# Fitting a minibinder to dTDP-4-dehydrorhamnose 3,5-epimerase

A protein surface that mixes oily and charged side chains poses a double problem. A binder has to shield the oily groups from water while finding partners for any polar groups it buries. Here, a 68-residue minibinder faced such a surface on bacterial dTDP-4-dehydrorhamnose 3,5-epimerase.

Target sequence: MEFLPTKLSGCSLIRMQPVGDSRGYFVRTFCAREFSEHGIEPHLAQASYSFNARRGTLRGLHFQAAPAMEDKLVRCIRGAIFDVMVDIRPGSPTFGDWVGYELSDSNHLQLHSVRGFAHGFQALTDDCIVAYHIAQFYEADKSAGIRWDDPDIGVEWPLEPTDQSPRDLQLPLLKDIDQERLMPY

Starting binder: MKEKIEEGNVEIDIEDNGKKLVIKVEIESDSSEDWREAFREVSKIIRETPPSLPVMVWIREKPRRRRR

Modelled complex:
Amino acid sequence: MEFLPTKLSGCSLIRMQPVGDSRGYFVRTFCAREFSEHGIEPHLAQASYSFNARRGTLRGLHFQAAPAMEDKLVRCIRGAIFDVMVDIRPGSPTFGDWVGYELSDSNHLQLHSVRGFAHGFQALTDDCIVAYHIAQFYEADKSAGIRWDDPDIGVEWPLEPTDQSPRDLQLPLLKDIDQERLMPY
Amino acid sequence: MKEKIEEGNVEIDIEDNGKKLVIKVEIESDSSEDWREAFREVSKIIRETPPSLPVMVWIREKPRRRRR
Repeated sequence: MEFLPTKLSGCSLIRMQPVGDSRGYFVRTFCAREFSEHGIEPHLAQASYSFNARRGTLRGLHFQAAPAMEDKLVRCIRGAIFDVMVDIRPGSPTFGDWVGYELSDSNHLQLHSVRGFAHGFQALTDDCIVAYHIAQFYEADKSAGIRWDDPDIGVEWPLEPTDQSPRDLQLPLLKDIDQERLMPY
Repeated sequence: MKEKIEEGNVEIDIEDNGKKLVIKVEIESDSSEDWREAFREVSKIIRETPPSLPVMVWIREKPRRRRR
């Protein structure tokens, strides 16, 4: 795998390398050794995927509150997404800054963040399947988030949202989140 | 500002409009070396950009096709 740091410290773009023949290809999506060699936590607590029916479907921005913070590895296994990480570590020189990357079933890219980031994405195609490897257990009372359209963050989503959960529409602005719920830098 | 970088099988289009940096990468190869070169160029561009400027990256593998 090839590892590219992003401009956000603790957030990395990863290219998987498919190995192919006439039947198709095999791709390794997680390797504890390679991750450890690049300073990435090799733990896997939960692995999941989501189905996203409509182009423009938007999920996020999500995190788990302290002390149940998540390291997250995200890939698109069918279709394409615009994947976003936001630095929400109080005291970070990039606090409130974001990066966005196209992840697709054709570019074989993954985006990884250490704890202290909020995550969201927008489907660029219909019928997207997004896979997650998370180094923390889900804790419902720690589930939290930030409005996708937070004006201080200023994420530039590529499409008009076509489907969002009622919960995501009611998430607070970053300025209104108790900083004790966030992981300090 | 708009800029284009072409090196072998890698084409990089850069647009900086003062509000965001958009980097569009097209690679005509599945070669690991070409992907590493693309990553080095993207990393260099990002490092030379003000820290507060949002960055959007689009990366596509382009099949080799020529009209006859």

Every structure and every effect on binding came from computation, not experiment. Each mutant was compared with its parent, the best design up to that point. Residues belong to the binder unless marked as the target's.

## The binder's helix and fourth strand

According to the prediction, the W35Q/M56Q mutant bound worse than its parent, the starting design. Polar glutamines replaced an aromatic ring in the helix and a flexible, oily side chain in the fourth strand. Neither design could be placed reliably on the target, so no contact explained the loss.

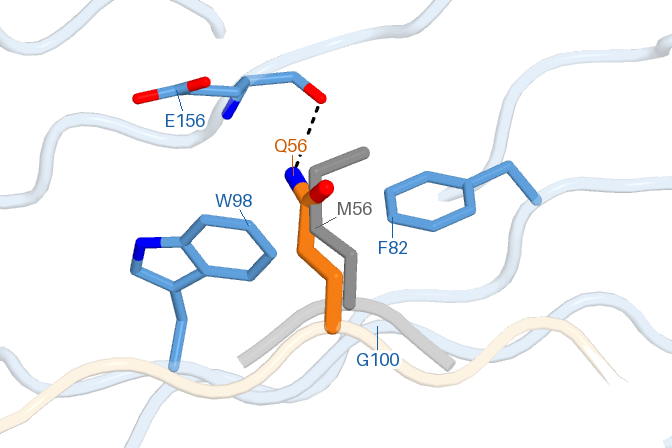
M56Q near target F82, W98, G100 and E156, with the old side chain in gray, the new one in orange and target residues in blue. Throughout, dashed lines are the polar contacts of just the one model drawn; some don't hold up in repeat predictions, and the text doesn't count them.

For W35E with R36K, the computed verdict was a loss. The helix traded its tryptophan for an acid, while the neighboring position kept its positive charge. Reduced nonpolar surface may have mattered, but the binding geometry remained uncertain.

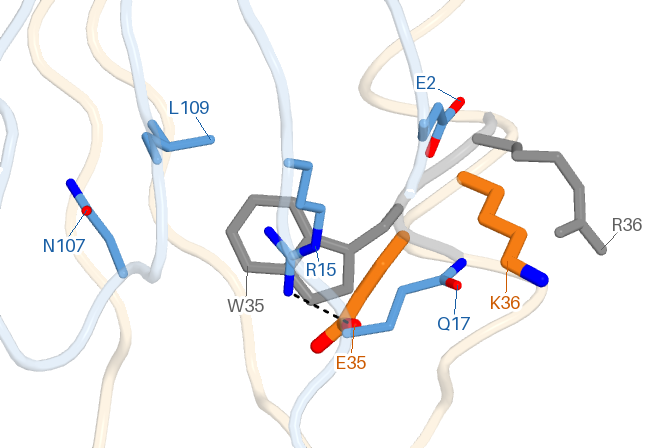
W35E and R36K with target E2, R15, Q17, N107 and L109.

Carrying V42F and S43I, the binder was predicted to be weaker than the parent. Both changes added hydrophobic bulk to the helix, yet the extra bulk brought no well-defined fit.

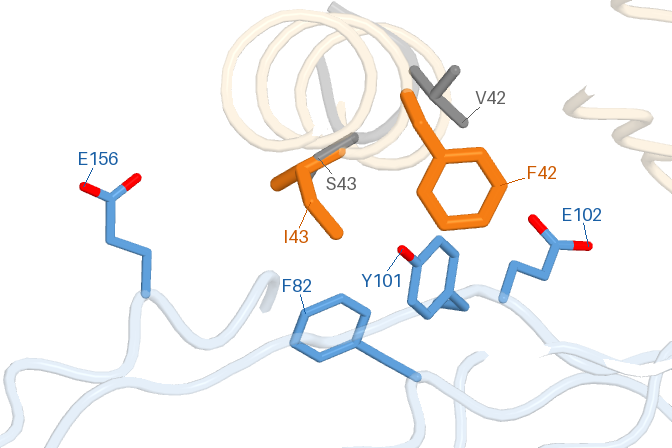
V42F and S43I near target F82, Y101, E102 and E156, with the old binder laid onto the new pose.

For F39L with R60L, the model's call was worse. Leucines replaced a helix ring and a positive charge on the fourth strand. Without a dependable complex, neither could be tied to a lost interaction.

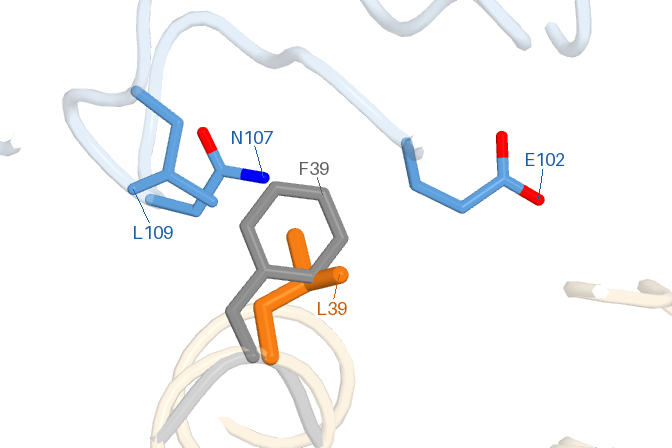
F39L near target E102, N107 and L109, with the old binder laid onto the new pose.

## The binder's loops and the segments they connect

The K20R/R60Q mutant was expected to bind less avidly than the parent. Loop position 20 stayed positive, while strand position 60 became neutral. Its placement was too doubtful to show whether charge was responsible.

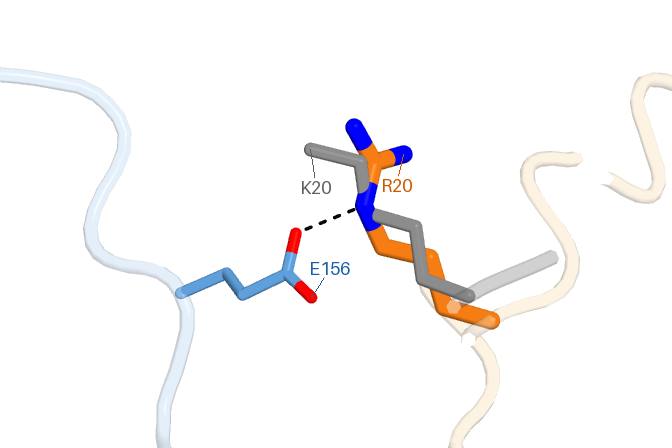
K20R beside target E156.

When P54L and V55I went into the binder, predicted affinity fell. These residues sat where a loop entered the fourth strand. Replacing proline frees the backbone, and isoleucine needs more room than valine, so the junction may have shifted, though no trustworthy contacts showed this.

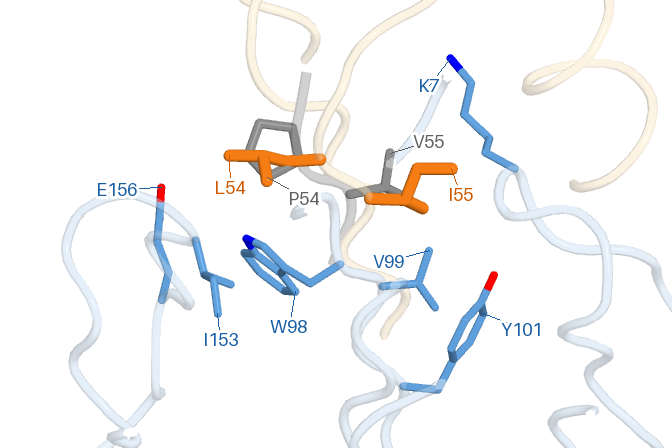
P54L and V55I with target K7, W98, V99 and Y101.

The prediction had the K20E/R60K mutant binding worse than the parent. One change reversed a loop charge, and the other swapped the strand's broad guanidinium group for a compact amine. The binder's position on the target stayed unresolved.

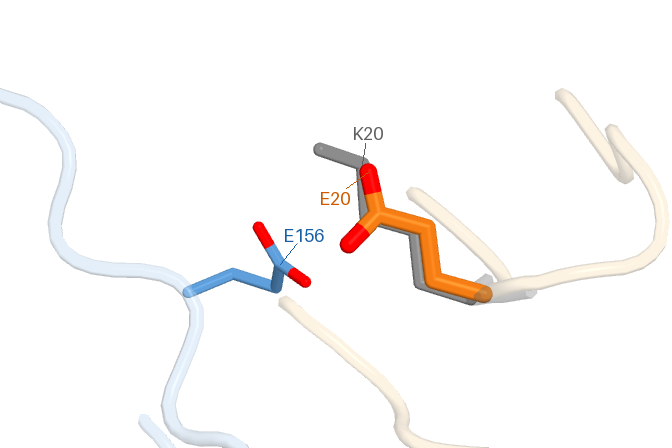
K20E beside target E156.

S43R with E61D drew a computed verdict of loss. A long, positive side chain replaced a small one in the helix, and an acid on the fourth strand was shortened. The modelling offered no firm structural explanation.

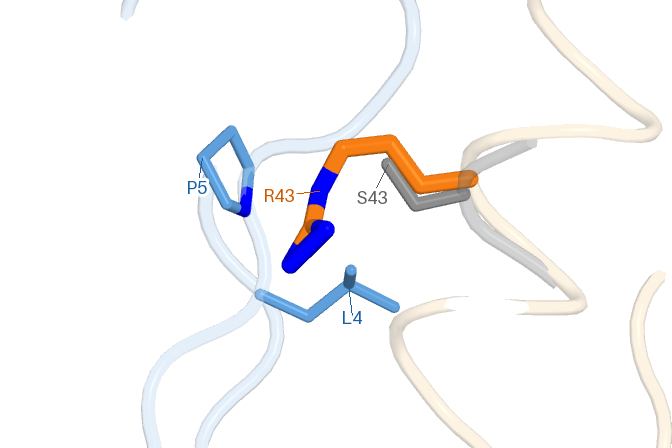
S43R near target L4 and P5.

With W35E and M56V, the binder was probably weaker than the parent, by the model's estimate. Valine generally suits strands, but it has less reach than methionine, and the helix again lost its tryptophan. All three mutants lacking W35 had fared worse, though each carried a second change and none docked convincingly.

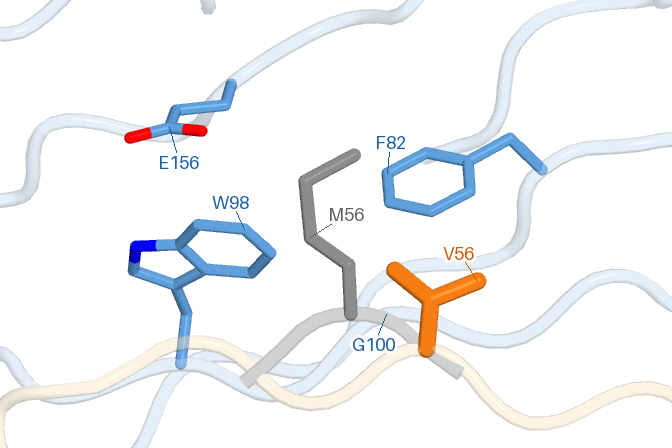
M56V with target F82, W98, G100 and E156.

The predicted call on D30N with F39V was worse. A loop acid became a neutral amide, and a helix phenylalanine became a smaller, β-branched residue that helices tend to disfavor. No reliable contacts were available to test that explanation.

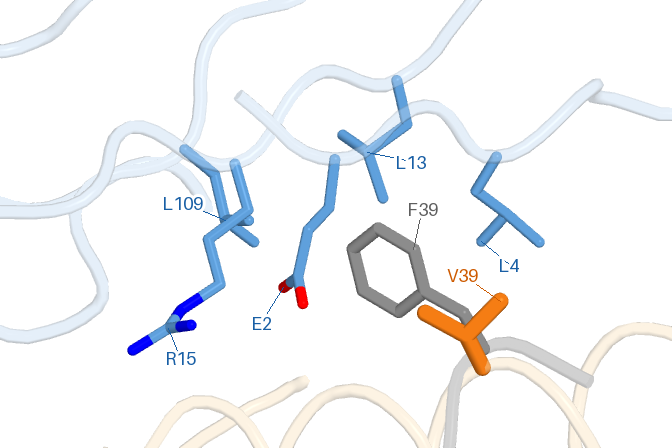
F39V with target E2, L4, L13, R15 and L109.

The S43M/P51W mutant was predicted to bind less avidly than the parent. It put larger nonpolar groups on the helix and the following loop without settling on a site. The starting design remained the parent.

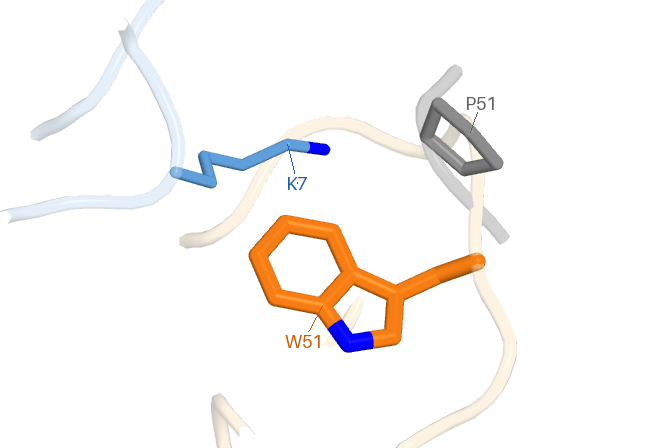
P51W beside target K7.

When P51E and I59M were introduced, predicted affinity rose sharply, and this mutant became the parent. The binder now had a well-defined position. The backbone of M59, in the fourth strand, hydrogen-bonded to target E102 and N107, while loop residue E51 only grazed target K7.

Neither new side chain made an obvious anchor. Removing proline may have relaxed the loop, or unbranched methionine may have let the strand settle against the target. Because the changes came together, neither could take the credit alone.

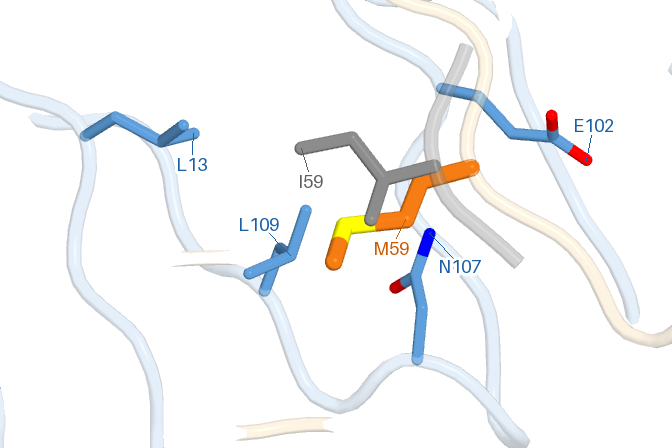
I59M with target L13, E102, N107 and L109.

## The target's strands and R15

According to the prediction, the F39V/M56H mutant bound far worse than the new parent. In that parent, helix residue F39 lay against target L4, L13 and L109, along with target E2 and R15. Strand residue M56 rested on target F82, W98 and E156. Valine probably could not fill the ring's place among the leucines, and the more polar histidine may have suited the aromatic patch poorly. With both changed, the binder no longer docked reliably.

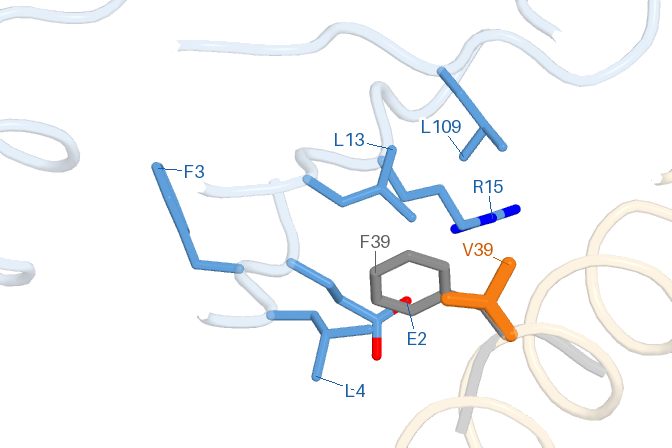
F39V among target E2, L4, L13, R15 and L109, with the mutant laid onto the earlier design's pose.

For S32D with V57I, the computed verdict was a large loss. In the helix, S32's backbone hydrogen bond to target R15 gave way to a salt bridge from D32. In the strand, I57 kept valine's backbone pairing with target G100 and E102 and its contact with target Y101.

Other contacts shifted. W35 met target R15, R36 replaced R40 in a salt bridge to target E2, V42 replaced S43 against target L4, and L53 left target K7. Extra bulk at position 57 may have nudged the binder out of its fit, but the contacts did not clearly explain so large a drop.

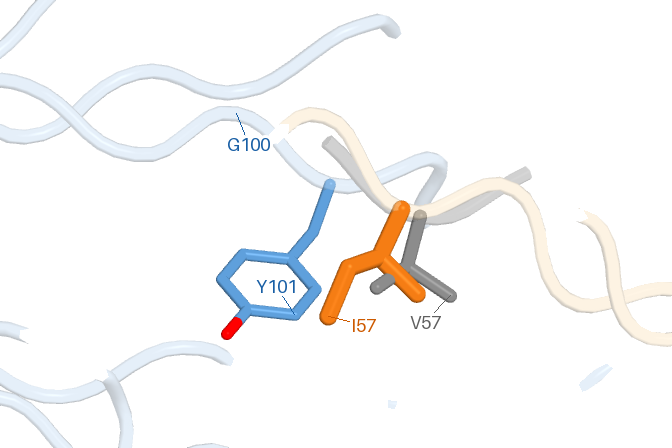
V57I against target G100 and Y101.

Carrying S32D and R36V, the binder was predicted to be stronger than the parent, and both changes were carried forward. D32 again exchanged the backbone hydrogen bond for a salt bridge to target R15, and it also leaned on target P18. One helical turn along, R36 had pressed against target E2 and R15, which V36 scarcely reached. Elsewhere, M59 settled against target N107, and S52 gained a backbone hydrogen bond to target K7 as P50 and L53 lost their contacts with that lysine.

Adding an acid and removing a positive charge plausibly suited the surroundings of target R15. Since S32D appeared in both a loss and a gain, its salt bridge was no guarantee of improvement. V57I may have been harmful, R36V helpful, or both.

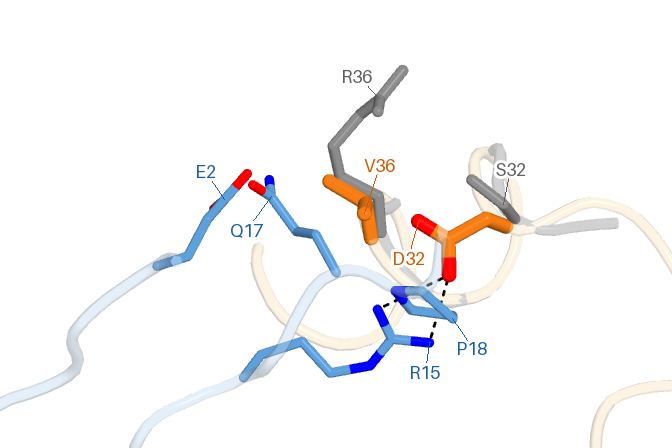
S32D and R36V with target E2, R15, Q17 and P18.

## Around target L4, K7, W98 and N107

For S43A with S52G, the model's call was far worse than the parent. Helix residue A43 still touched target L4, as serine had. In the loop, G52 lost the backbone hydrogen bond to target K7 and merely brushed target D97. P50 regained its bond to target K7, but L53 left target L8 and T94, and D32 left target P18. Glycine's flexibility may have unsettled the loop, although a cost from removing the hydroxyl at position 43 could not be excluded.

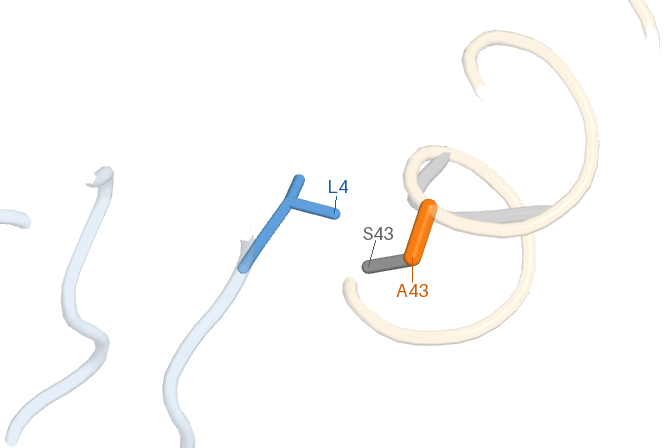
S43A against target L4.

The W35Y/P54G mutant was expected to bind far less avidly than the parent. Helix residue W35 had covered target N107, and loop residue P54 had rested on target W98, whereas the mutant had no dependable placement. Tyrosine offers a smaller ring, and glycine lacks both proline's rigidity and its nonpolar face, so either change could have contributed.

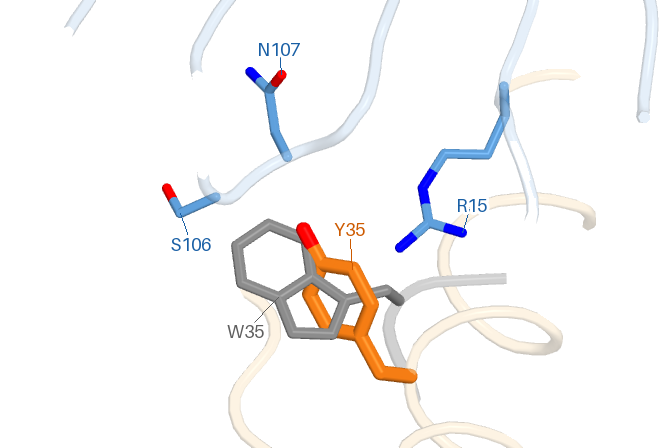
W35Y near target R15, S106 and N107, with the mutant laid onto the earlier design's pose.

## The interface as a whole

The best design carried S32D, R36V, P51E and I59M. It had a confidently modelled interface and was predicted to bind far better than the start.

Final binder: MKEKIEEGNVEIDIEDNGKKLVIKVEIESDSDEDWVEAFREVSKIIRETPESLPVMVWMREKPRRRRR

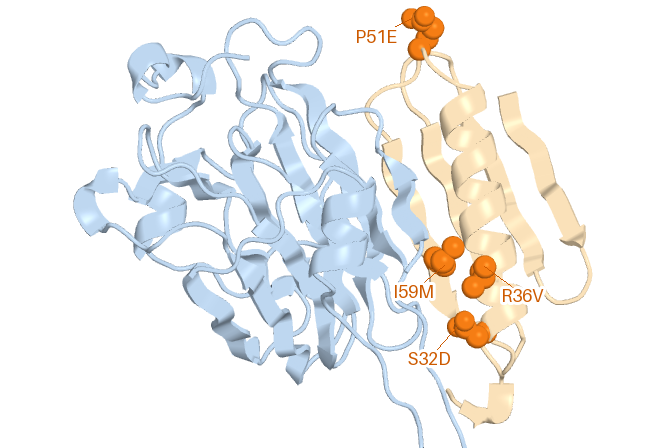
The final complex, with the target in pale blue, the binder in pale orange and side chains that differ from the start as orange spheres.

The predictions favored a binder strand paired with the target's backbone, with V55 and V57 bonding to target G100, V57 also to target E102, and M59 to target E102 and N107. Nonpolar side chains lined this pairing: P54 and M56 on target W98, and W58 on target F82, L124 and P158. The helix supplied two large rings, F39 for the target's leucine patch and W35 for target N107, with small S43 beside target L4.

Complementary charges completed the modelled fit: K20 with target E156, D32 with target R15, R40 with target E2, and R60 with target E102. I46, T49 and S52 held target K7, while L53 lay against target L8, T94 and D97.

All changes were tested in pairs, so advice on single positions remained an inference. The predictions favored E51 together with M59, and an acid at 32 together with a small, neutral residue at 36. They argued against shrinking the rings at 35 and 39, shortening M56 or making it polar, enlarging positions 43 or 57, replacing R60, and putting glycine at 52 or 54.